Designing an antibody Fv against a Burkholderia lata peptidase C39-like protein

Our target is the peptidase C39-like domain-containing protein from Burkholderia lata: MADCNCPADLLTALTAAGVNAQILAGPLSAQDITNQLKNSRAIGVRIAWSSSNAHFVSVFGIYDTQTQGIWVDVGDPDVGGGVGTTSLDALKANYRSGGGVWTHTYLTA

We start from this Fv, numbered sequentially along each chain: VH: QVQLQQPGAEVVKPGASVRLSCKASGYTFTDSFMNWVKQRPGQGLEWIGNIFPGNGFTNHNEKFKSKATLTADTSSSTAYMQLSSLTSDDSAVYYCARSSIFGESFAYWGQGTTLTVSS VL: DVQMTQSPASLSVSVGETVTITCRASENIFQLLAWYQQKQGKSPQLLVYAASKLGAGVPSRFSGSGSGTQYSLKINSLQSEDFGSYYCQHDDVEFGTFGSGTKLEIK

Predicted complex (target, then binder):
């Protein structure tokens, strides 16, 4: 399907679907995630394991567990059922136990 | 507060290798890319590459791919860049700089290490 | 790799003037562009990120604009502390290419 899942690929797909979006380099803070989700807008996320291995997921929920840190709901088409939860720390730096890194964020207007 | 500490100067001989350090504090070292930037005297800035200390993922400017090796020691919150086969062209100031959250680019820089390659 | 062409290479101006520095990318960089100021003997300091957002503590006389392949940094009402070098950067996590720089000098 995509040759590299390059940073622009998701933005191009969103634009083709008529969705205005902005790409940002790097992850969001918990506060920024919370602010986006309060407006009922899912957040696009690019996860990279190497320069040639990347995947797009979405964030659609966030929770402060008080004792086990901050967790997020993730939409991931490669996971059975299409959704899961993970800690915010794992989403940033170790997604799905493979060392994946949150490299880019996609905000919709 | 975010701080990136670098030694002020290093002097080395041609043909040798050197390992430059950048000690980070004031943030979670394993959650941000650390970048390295070269500036020769009177010249502009050149991006060398970066490392994500949490898993060792690196990116390089193709020009520096064989010259620079990027590593990190998470126990000491220190990023390293080893430069090999040194020549006078490698004499420069080398900065480390942290990639920021929410797309803020390089908001935090070390003071730079002046590397002199001299016979 | 994306190449960044920055102009002018140097500029001689007086305090109080308005200055525009430009940066052109070899391909669309989707506003992943930063501007830095570097004073003699100092580390670079962030001015603008994401093409148009001001860094913390940066005076409002600085502004960035642009999209696609064309970007600009504007300095309104130049102050004496604004002299130095300015660099654009395509800041995309896997690439961090800088422009060649603009030296801003007192006329």
């Amino acid at each position: 399907m995509a040759d590299c899942n390059c940073p622009a690929d998701l933005l191009t797909a969103l634009t083709a679907a008529g969705v205005n979006a902005q790409i940002l380099a790097g992850p969001l803070s918990a506060q920024d995630i919370t602010n986006q989700l309060k407006n009922s807008r899912a957040i696009g996320v690019r996860i990279a394991w190497s320069s040639s291995n990347a995947h797009f997921v979405s964030v659609f929920g966030i929770y402060d567990t008080q004792t086990q840190g901050i967790w997020v709901d993730v939409g991931d088409p490669d996971v059975g059922g299409g959704v899961g939860t993970t800690s915010l720390d794992a989403l940033k730096a170790n997604y799905r136990s493979g060392g994946g890194v949150w490299t880019h964020t996609y905000l919709t207007a | 507060q975010v701080q990136l500490q670098q030694p002020g100067a290093e002097v080395v001989k041609p043909g040798a290798s050197v390992r430059l350090s950048c000690k980070a504090s004031g943030y979670t070292f394993t959650d941000s890319f650390m970048n390295w930037v070269k500036q020769r005297p009177g010249q502009g800035l050149e991006w060398i590459g970066n490392i994500f200390p949490g898993n060792g993922f690196t990116n390089h400017n193709e020009k520096f791919k064989s010259k620079a090796t990027l590593t990190a020691d998470t126990s000491s919150s220190t990023a390293y860049m080893q430069l090999s086969s040194l020549t006078s062209d490698d004499s420069a100031v080398y900065y480390c700089a942290r990639s920021s959250i929410f797309g803020e680019s390089f908001a935090y820089w070390g003071q730079g290490t002046t590397l002199t390659v001299s016979s | 790799d994306v190449q960044m062409t920055q102009s002018p290479a140097s500029l001689s101006v007086s305090v109080g003037e308005t200055v525009t520095i430009t940066c052109r990318a070899s391909e669309n960089i989707f506003q992943l562009l930063a501007w830095y100021q570097q004073k003699q003997g100092k580390s670079p300091q962030l001015l603008v990120y994401a093409a148009s957002k001001l860094g913390a503590g940066v005076p409002s006389r600085f502004s960035g604009s642009g999209s696609g392949t064309q970007y600009s940094l504007k300095i309104n009402s130049l102050q004496s502390e604004d002299f130095g070098s300015y660099y654009c950067q395509h800041d995309d996590v896997e690439f961090g290419t800088f422009g060649s720089g603009t030296k801003l000098e007192i006329k």

All structures and substitution effects here are inferred from computed predictions, and none is measured.

Trial 1 is heavy F52→S/F57→W with light D92→R. Heavy F52 rests on target A93 and V101, heavy F57 covers target A48, S50 and V101, and light D92 hydrogen-bonds to target H104. Once these substitutions are in, predicted affinity is far lower. No reliable pose emerges, so we have no new contacts to read, but losing both a ring and a hydrogen-bond acceptor is plausibly costly.

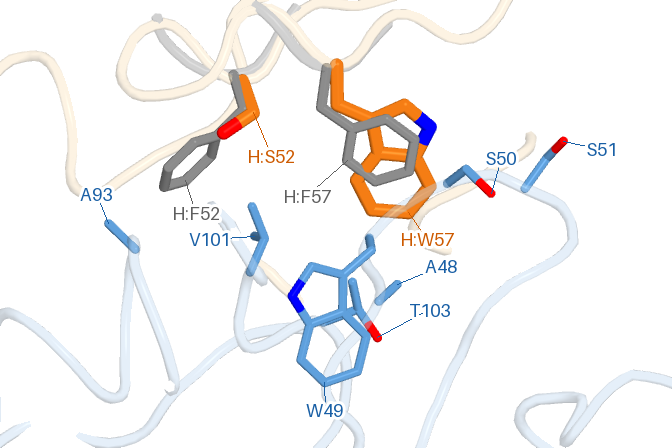
Heavy F57→W/F52→S overlaid on the earlier pose, with old side chains gray, new ones orange, and target residues including A48, A93 and V101 blue. The close-ups each come from a single predicted structure, whose polar contacts are dashed; only those that persist from model to model count as bonds in the text.

Trial 2 is heavy F33→N/F57→L/G103→R. Both rings touch target V101, and the glycine backbone hydrogen-bonds to that of target A25. The bottom line is much poorer predicted binding. The placement is uncertain; perhaps V101 loses its nonpolar cover, or arginine crowds a close backbone approach.

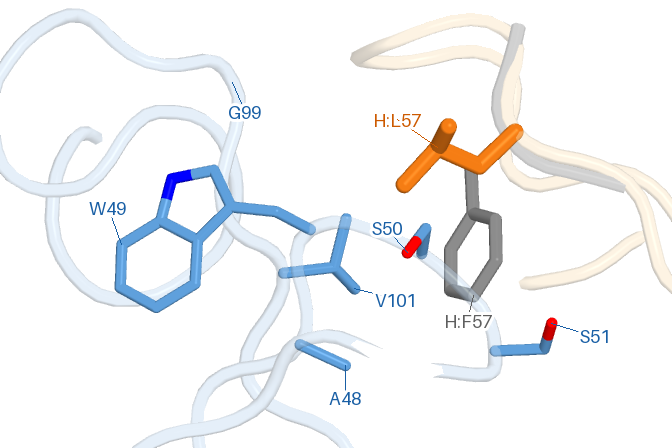
Heavy F57→L on the earlier pose, near target A48, S50 and V101.

Trial 3, heavy F33→T/N55→V/G103→T, revisits two of those positions, along with an asparagine that hydrogen-bonds to the backbone of target G99. Versus the current lead, still our starting design, it is predicted to bind far more weakly. Its contacts are unresolved, but valine's side chain cannot supply that hydrogen bond, which may contribute.

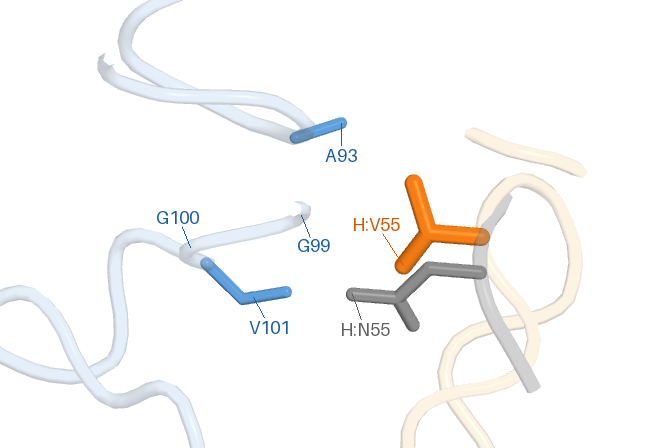
Heavy N55→V beside target G99 and V101.

Trial 4 combines heavy T30→I/N55→G with light E94→N. The threonine grazes target A93, the asparagine bonds to target G99, and the glutamate forms a salt bridge with target R46. With these in place, expected affinity falls steeply. There is no dependable pose, possibly because two polar links go at once.

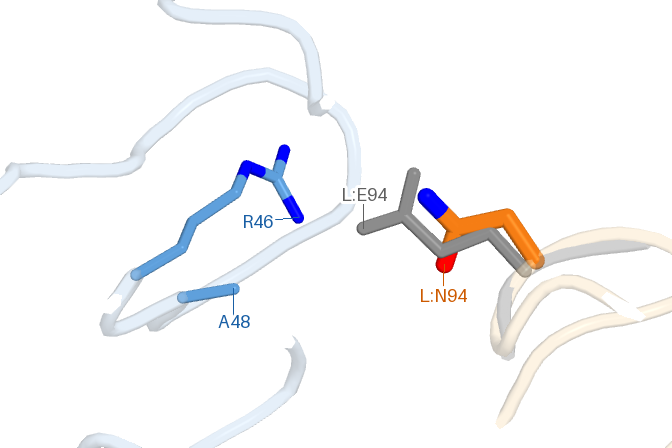
Light E94→N on the earlier pose, near target R46 and A48.

Trial 5 is heavy F52→I/N55→I with light L32→V. The heavy pair meets target A93, G99 and V101, while the leucine lies against target I23 and L24. The upshot is much poorer modelled binding, with no settled pose. All three replacements are hydrophobic, which suggests that shape or hydrogen bonding matters too.

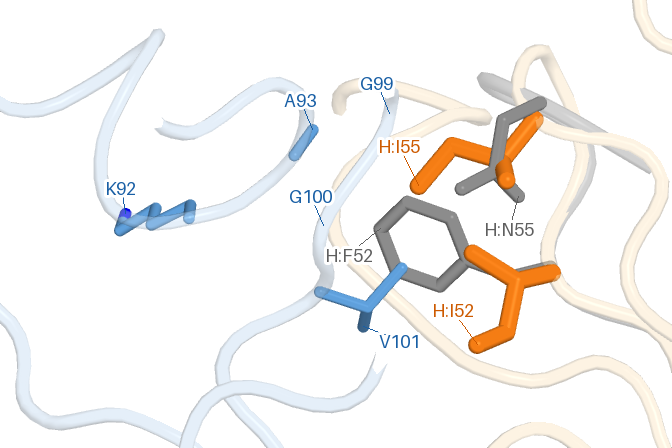
Heavy N55→I/F52→I on the earlier pose, near target A93, G99 and V101.

Trial 6 is heavy T30→I/F52→L/F102→Y. The first two sit by target A93; heavy F102 touches target L28 and D32 and shares a backbone hydrogen bond with target P27. Against the current lead, this is predicted to be the weaker binder. The drop is milder than the earlier ones, but without a trustworthy pose we cannot say why.

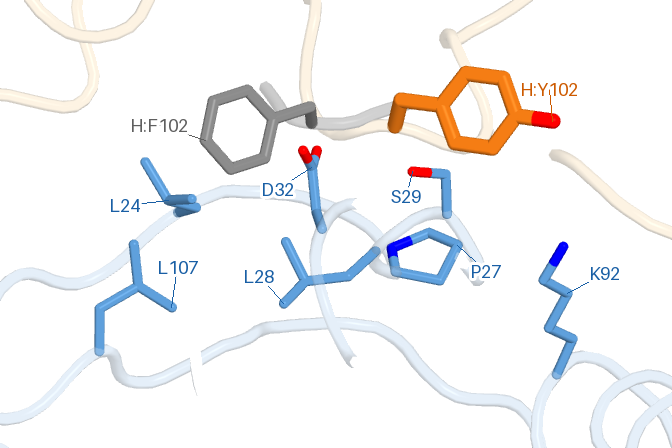
Heavy F102→Y near target P27, L28 and D32.

Trial 7 is light F30→W/L32→F/D92→I. In order, the old residues contact target A8 and L11, I23 and L24, and H104. Once they are replaced, computed affinity is far lower. The geometry is unclear, though the larger rings may not fit, and isoleucine cannot keep the bond to H104.

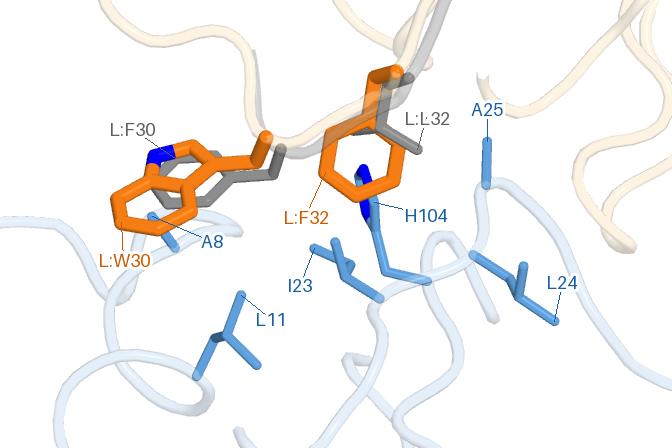
Light F30→W/L32→F on the earlier pose, near target A8, L11, I23 and L24.

Trial 8 joins heavy F52→V/N55→R, at target A93, G99 and V101, to light F30→E, whose ring lies on target A8 and L11. The net prediction is much poorer binding. No convincing pose appears; putting a carboxylate against that nonpolar helix face is one likely penalty.

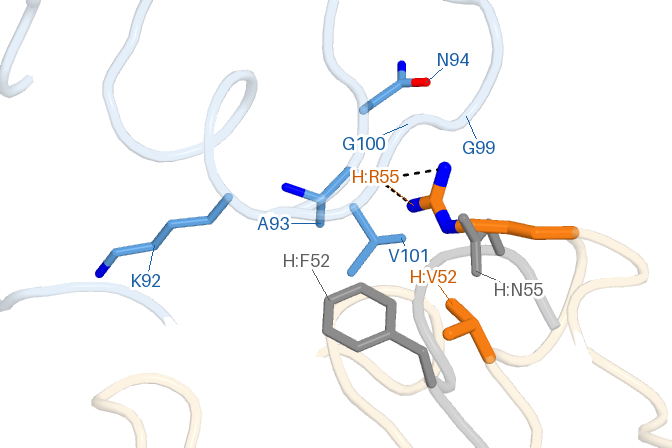
Heavy N55→R/F52→V near target A93, G99 and V101.

Trial 9 is heavy F52→Y with light L32→G/K53→R. The ring sits on target A93 and V101, the leucine on target I23 and L24, and the lysine skims target Q22 and L24. Next to the current lead, we expect a far weaker binder. Lacking a firm pose, we can only suspect that glycine leaves a hydrophobic strand uncovered.

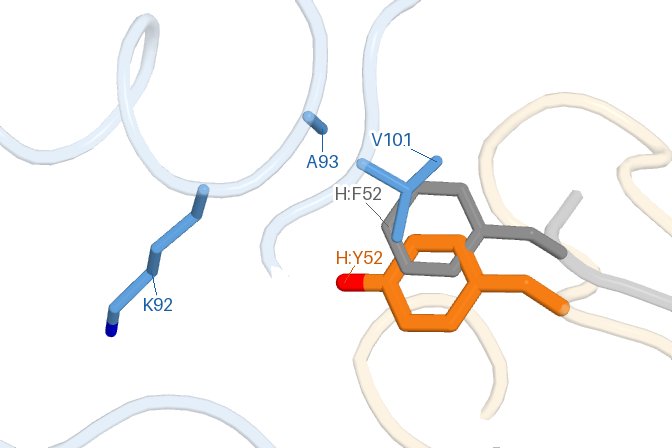
Heavy F52→Y beside target K92, A93 and V101.

Trial 10 is heavy F57→W/T58→I with light F30→L. Heavy F57 covers target A48, S50 and V101, heavy T58 has no lasting contact, and light F30 meets target A8 and L11. With these in the sequence, predicted affinity is higher, and this becomes the current lead.

The tryptophan keeps the old ring's partners and also reaches target T103, so its broader face probably spans these strands better. Heavy I58 stays off the target, and light L30 keeps target A8 but lets go of L11. Elsewhere, heavy D31 settles on target A93 and heavy F33 eases off target V101. The three substitutions arrive together, so none can claim the gain alone.

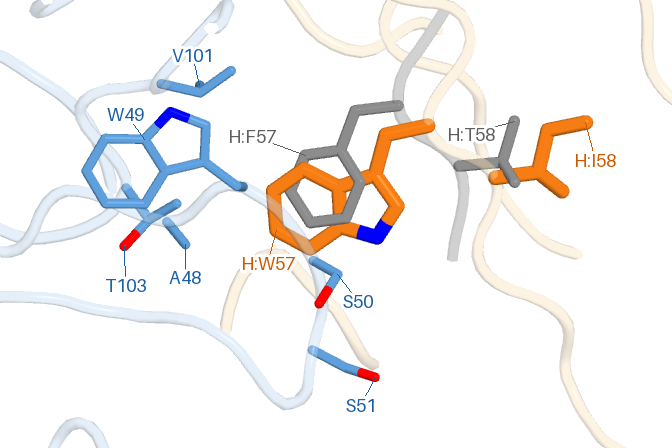
Heavy F57→W/T58→I with target A48, S50, V101 and T103.

Trial 11 is heavy N55→L with light L30→V/L32→H. The asparagine bonds to target G99, light L30 touches target A8, and light L32 lies along target I23, L24 and A25. In short, modelled binding is much poorer. The pose is undetermined, but I suspect a mismatch: a nonpolar group facing polar backbone, and a polar ring facing nonpolar side chains.

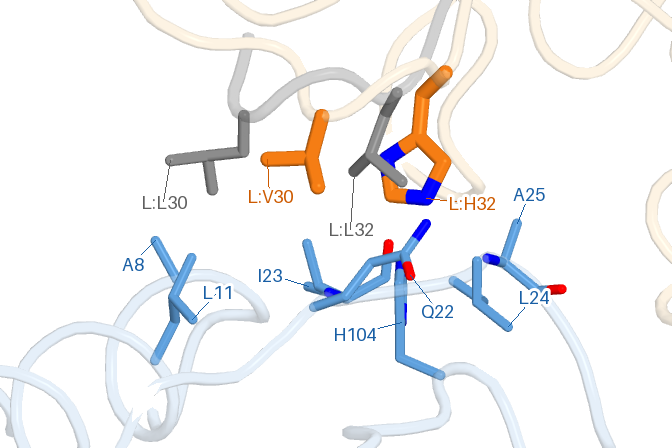
Light L32→H/L30→V near target A8, I23, L24 and A25.

Trial 12 is heavy W57→F/G103→L with light A50→R. The tryptophan spans target A48, S50, V101 and T103; the glycine only brushes target A25 and P27, and the alanine target Q22 and L24. Compared with the current lead, it is expected to bind far more weakly. No clear pose results. The smaller ring may cover too little, or the two small residues may occupy spaces too tight for bulk.

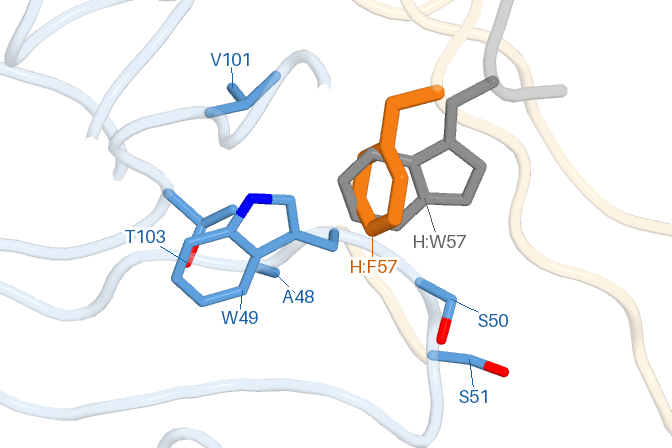
Heavy W57→F near target A48, S50, V101 and T103.

Trial 13 is heavy D31→L/F102→Y/F106→G. In the current lead, the aspartate touches target A93, heavy F102 leans on target S29, and heavy F106 makes no consistent contact. Once all three are in, predicted affinity is higher, and we carry them forward.

Heavy L31 now lies against target D89 and K92. The aspartate sat near D89 in the starting design, so removing its charge may ease repulsion, while leucine can rest on the lysine's hydrocarbon stem. Heavy Y102 meets target P27, a common pairing of aromatic ring and proline, and heavy I101 gains target A25 and G26. Heavy G106 remains out of contact but might help the loop rearrange. Meanwhile light V93 loses target A25, and light E94 loses its salt bridge to target R46. Again the credit belongs to the set.

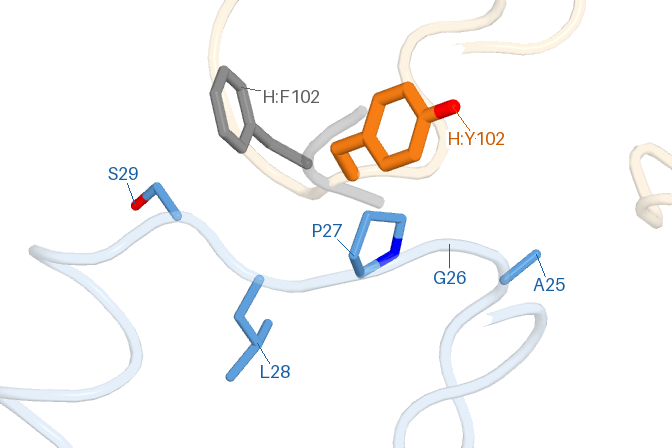
Heavy F102→Y beside target A25 through S29, including P27.

Trial 14 is heavy F52→E with light D91→E/E94→W. The ring rests on target A93 and V101, light D91 grazes target A25, and light E94 now touches target S51. The bottom line is far poorer computed binding, without a credible pose. Burying a charge on the nonpolar patch is a likely cost, and the bulky tryptophan may add to it.

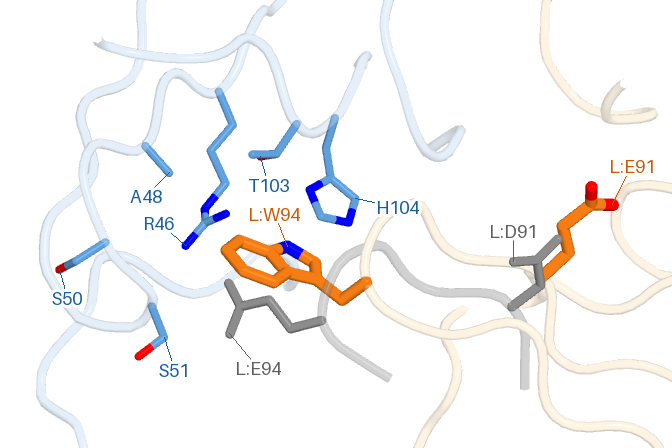
Light E94→W/D91→E near target R46, S51 and H104.

Trial 15 is heavy W57→F/I101→Q/Y102→F. The tryptophan covers target A48, S50, V101 and T103, the isoleucine target A25 and G26, and the tyrosine target P27. Versus the current lead, the prediction is a much weaker binder.

Here we can read the contacts. Heavy F57 no longer reaches target T103, heavy Q101 takes over target P27, and heavy F102 shifts to target L24, L28, D32 and L107. Light E94 even regains its salt bridge. Apparently these new contacts do not make up for the smaller ring and the rearranged loop.

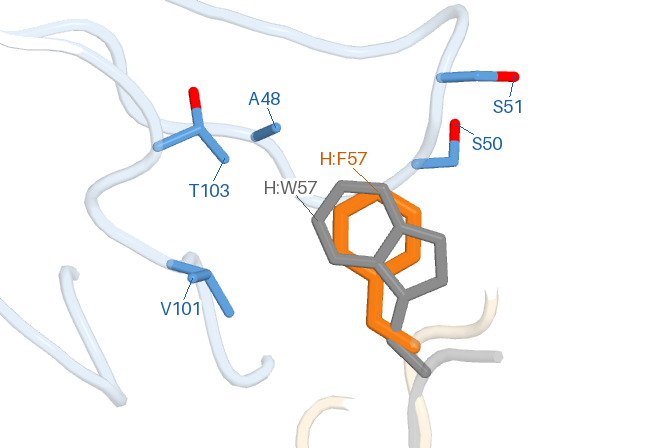
Heavy W57→F with target A48, S50, V101 and T103.

Trial 16 is heavy W57→L/G103→K with light V93→H. The tryptophan and valine share target T103, the valine also touches target H104, and the glycine now has no stable partner. With these substitutions in, expected affinity is far lower. The pose is unreliable, but leucine lacks the broad flat face that seems to suit this surface, and either polar newcomer could also interfere.

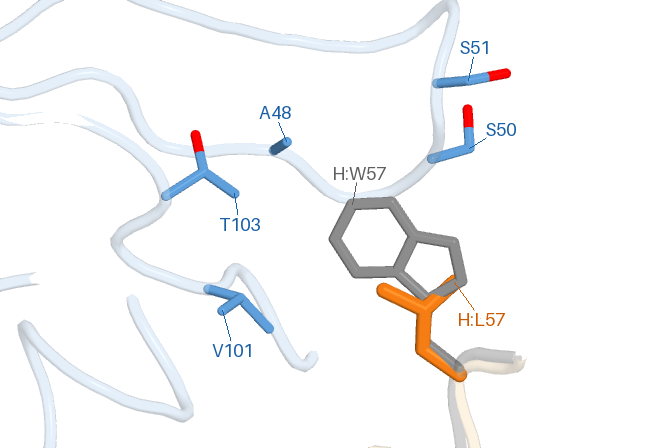
Heavy W57→L on the earlier pose, near target A48, V101 and T103.

Trial 17 is heavy F52→W with light L32→R/D92→G. The ring meets target A93 and V101, the leucine target I23 through A25, and the aspartate bonds to target H104. The result is much poorer predicted binding. We get no usable pose; a charge on the hydrophobic strand, a lost hydrogen bond and an oversized ring are all candidate causes.

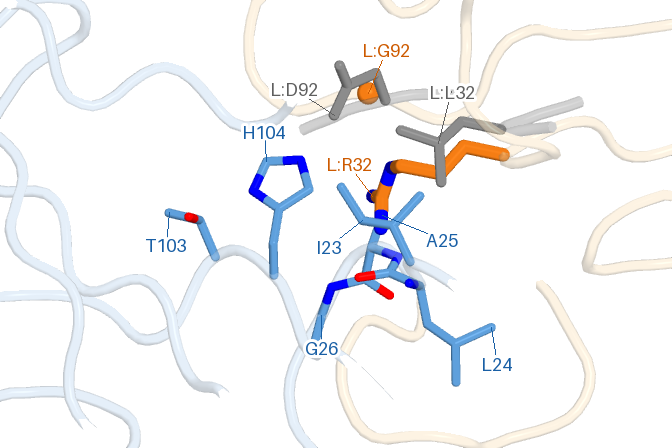
Light L32→R/D92→G on the earlier pose, near target I23, L24, A25 and H104.

Trial 18 is heavy F33→Y/Y102→V with light L30→F. Heavy F33 just reaches target V101, the tyrosine sits on target P27, and the leucine touches target A8 and I23. Against the current lead, this is modelled as a far weaker binder.

Heavy Y33 still only grazes target V101. Heavy V102 contacts target L24 and L28 and makes a backbone hydrogen bond with target P27, while light F30 trades target I23 for L11. These reasonable contacts do not explain so large a drop, though losing the ring on the proline may matter.

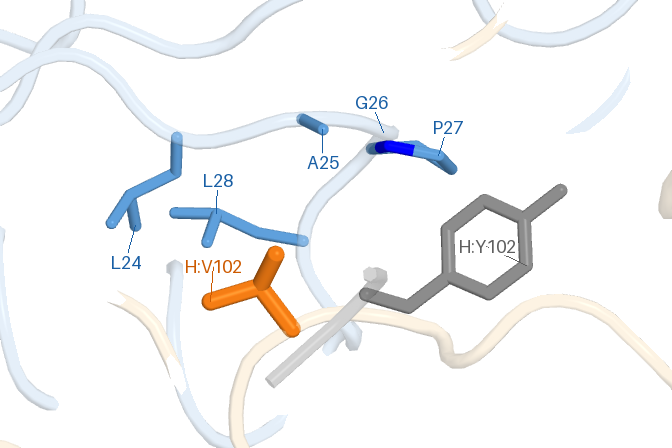
Heavy Y102→V near target L24, P27 and L28.

The best design overall is therefore that of trial 13, carrying heavy D31→L/F57→W/T58→I/F102→Y/F106→G and light F30→L. It is predicted to bind far better than the start, with a confidently modelled interface.

Here is its sequence: VH: QVQLQQPGAEVVKPGASVRLSCKASGYTFTLSFMNWVKQRPGQGLEWIGNIFPGNGWINHNEKFKSKATLTADTSSSTAYMQLSSLTSDDSAVYYCARSSIYGESGAYWGQGTTLTVSS VL: DVQMTQSPASLSVSVGETVTITCRASENILQLLAWYQQKQGKSPQLLVYAASKLGAGVPSRFSGSGSGTQYSLKINSLQSEDFGSYYCQHDDVEFGTFGSGTKLEIK

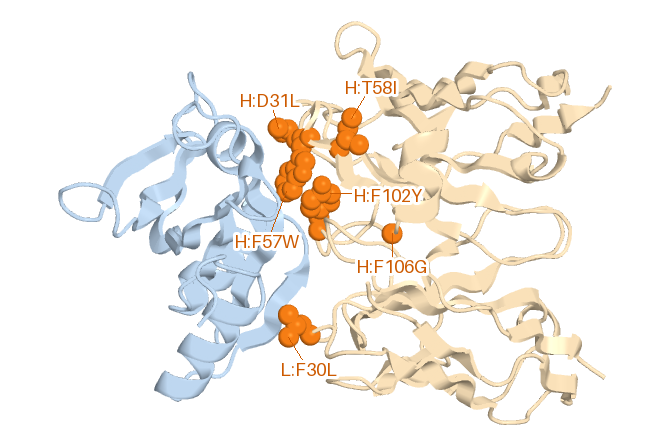
The whole final complex, target pale blue and binder pale orange, with side chains that differ from the start as orange spheres.

So what does this target want? Every trial changes several residues, so advice on single positions is inference. On the heavy chain, the predictions favor aromatic cover around target V101: phenylalanine at 52, also touching target A93, and tryptophan at 57, stretching across target A48, S50 and T103. They favor asparagine at heavy 55 for the backbone of target G99, and an uncharged leucine at heavy 31 beside target D89 and K92. Along target A25 to P27, they prefer isoleucine at heavy 101 and tyrosine at heavy 102.

On the light chain, they favor leucines at 30 and 32 for the nonpolar surface of target A8 and I23 through A25, with light K53 also on target L24. Light D92 supplies the hydrogen bond to target H104, light V93 fits against target T103 and H104, and light E94 rests on target S51.

The predictions disfavor combinations that replace heavy F52, shrink heavy W57, enlarge heavy G103, put charges on the nonpolar patches, or remove the hydrogen bonds to target G99 and H104. The salt bridge to target R46 appears dispensable, since the best design does without it.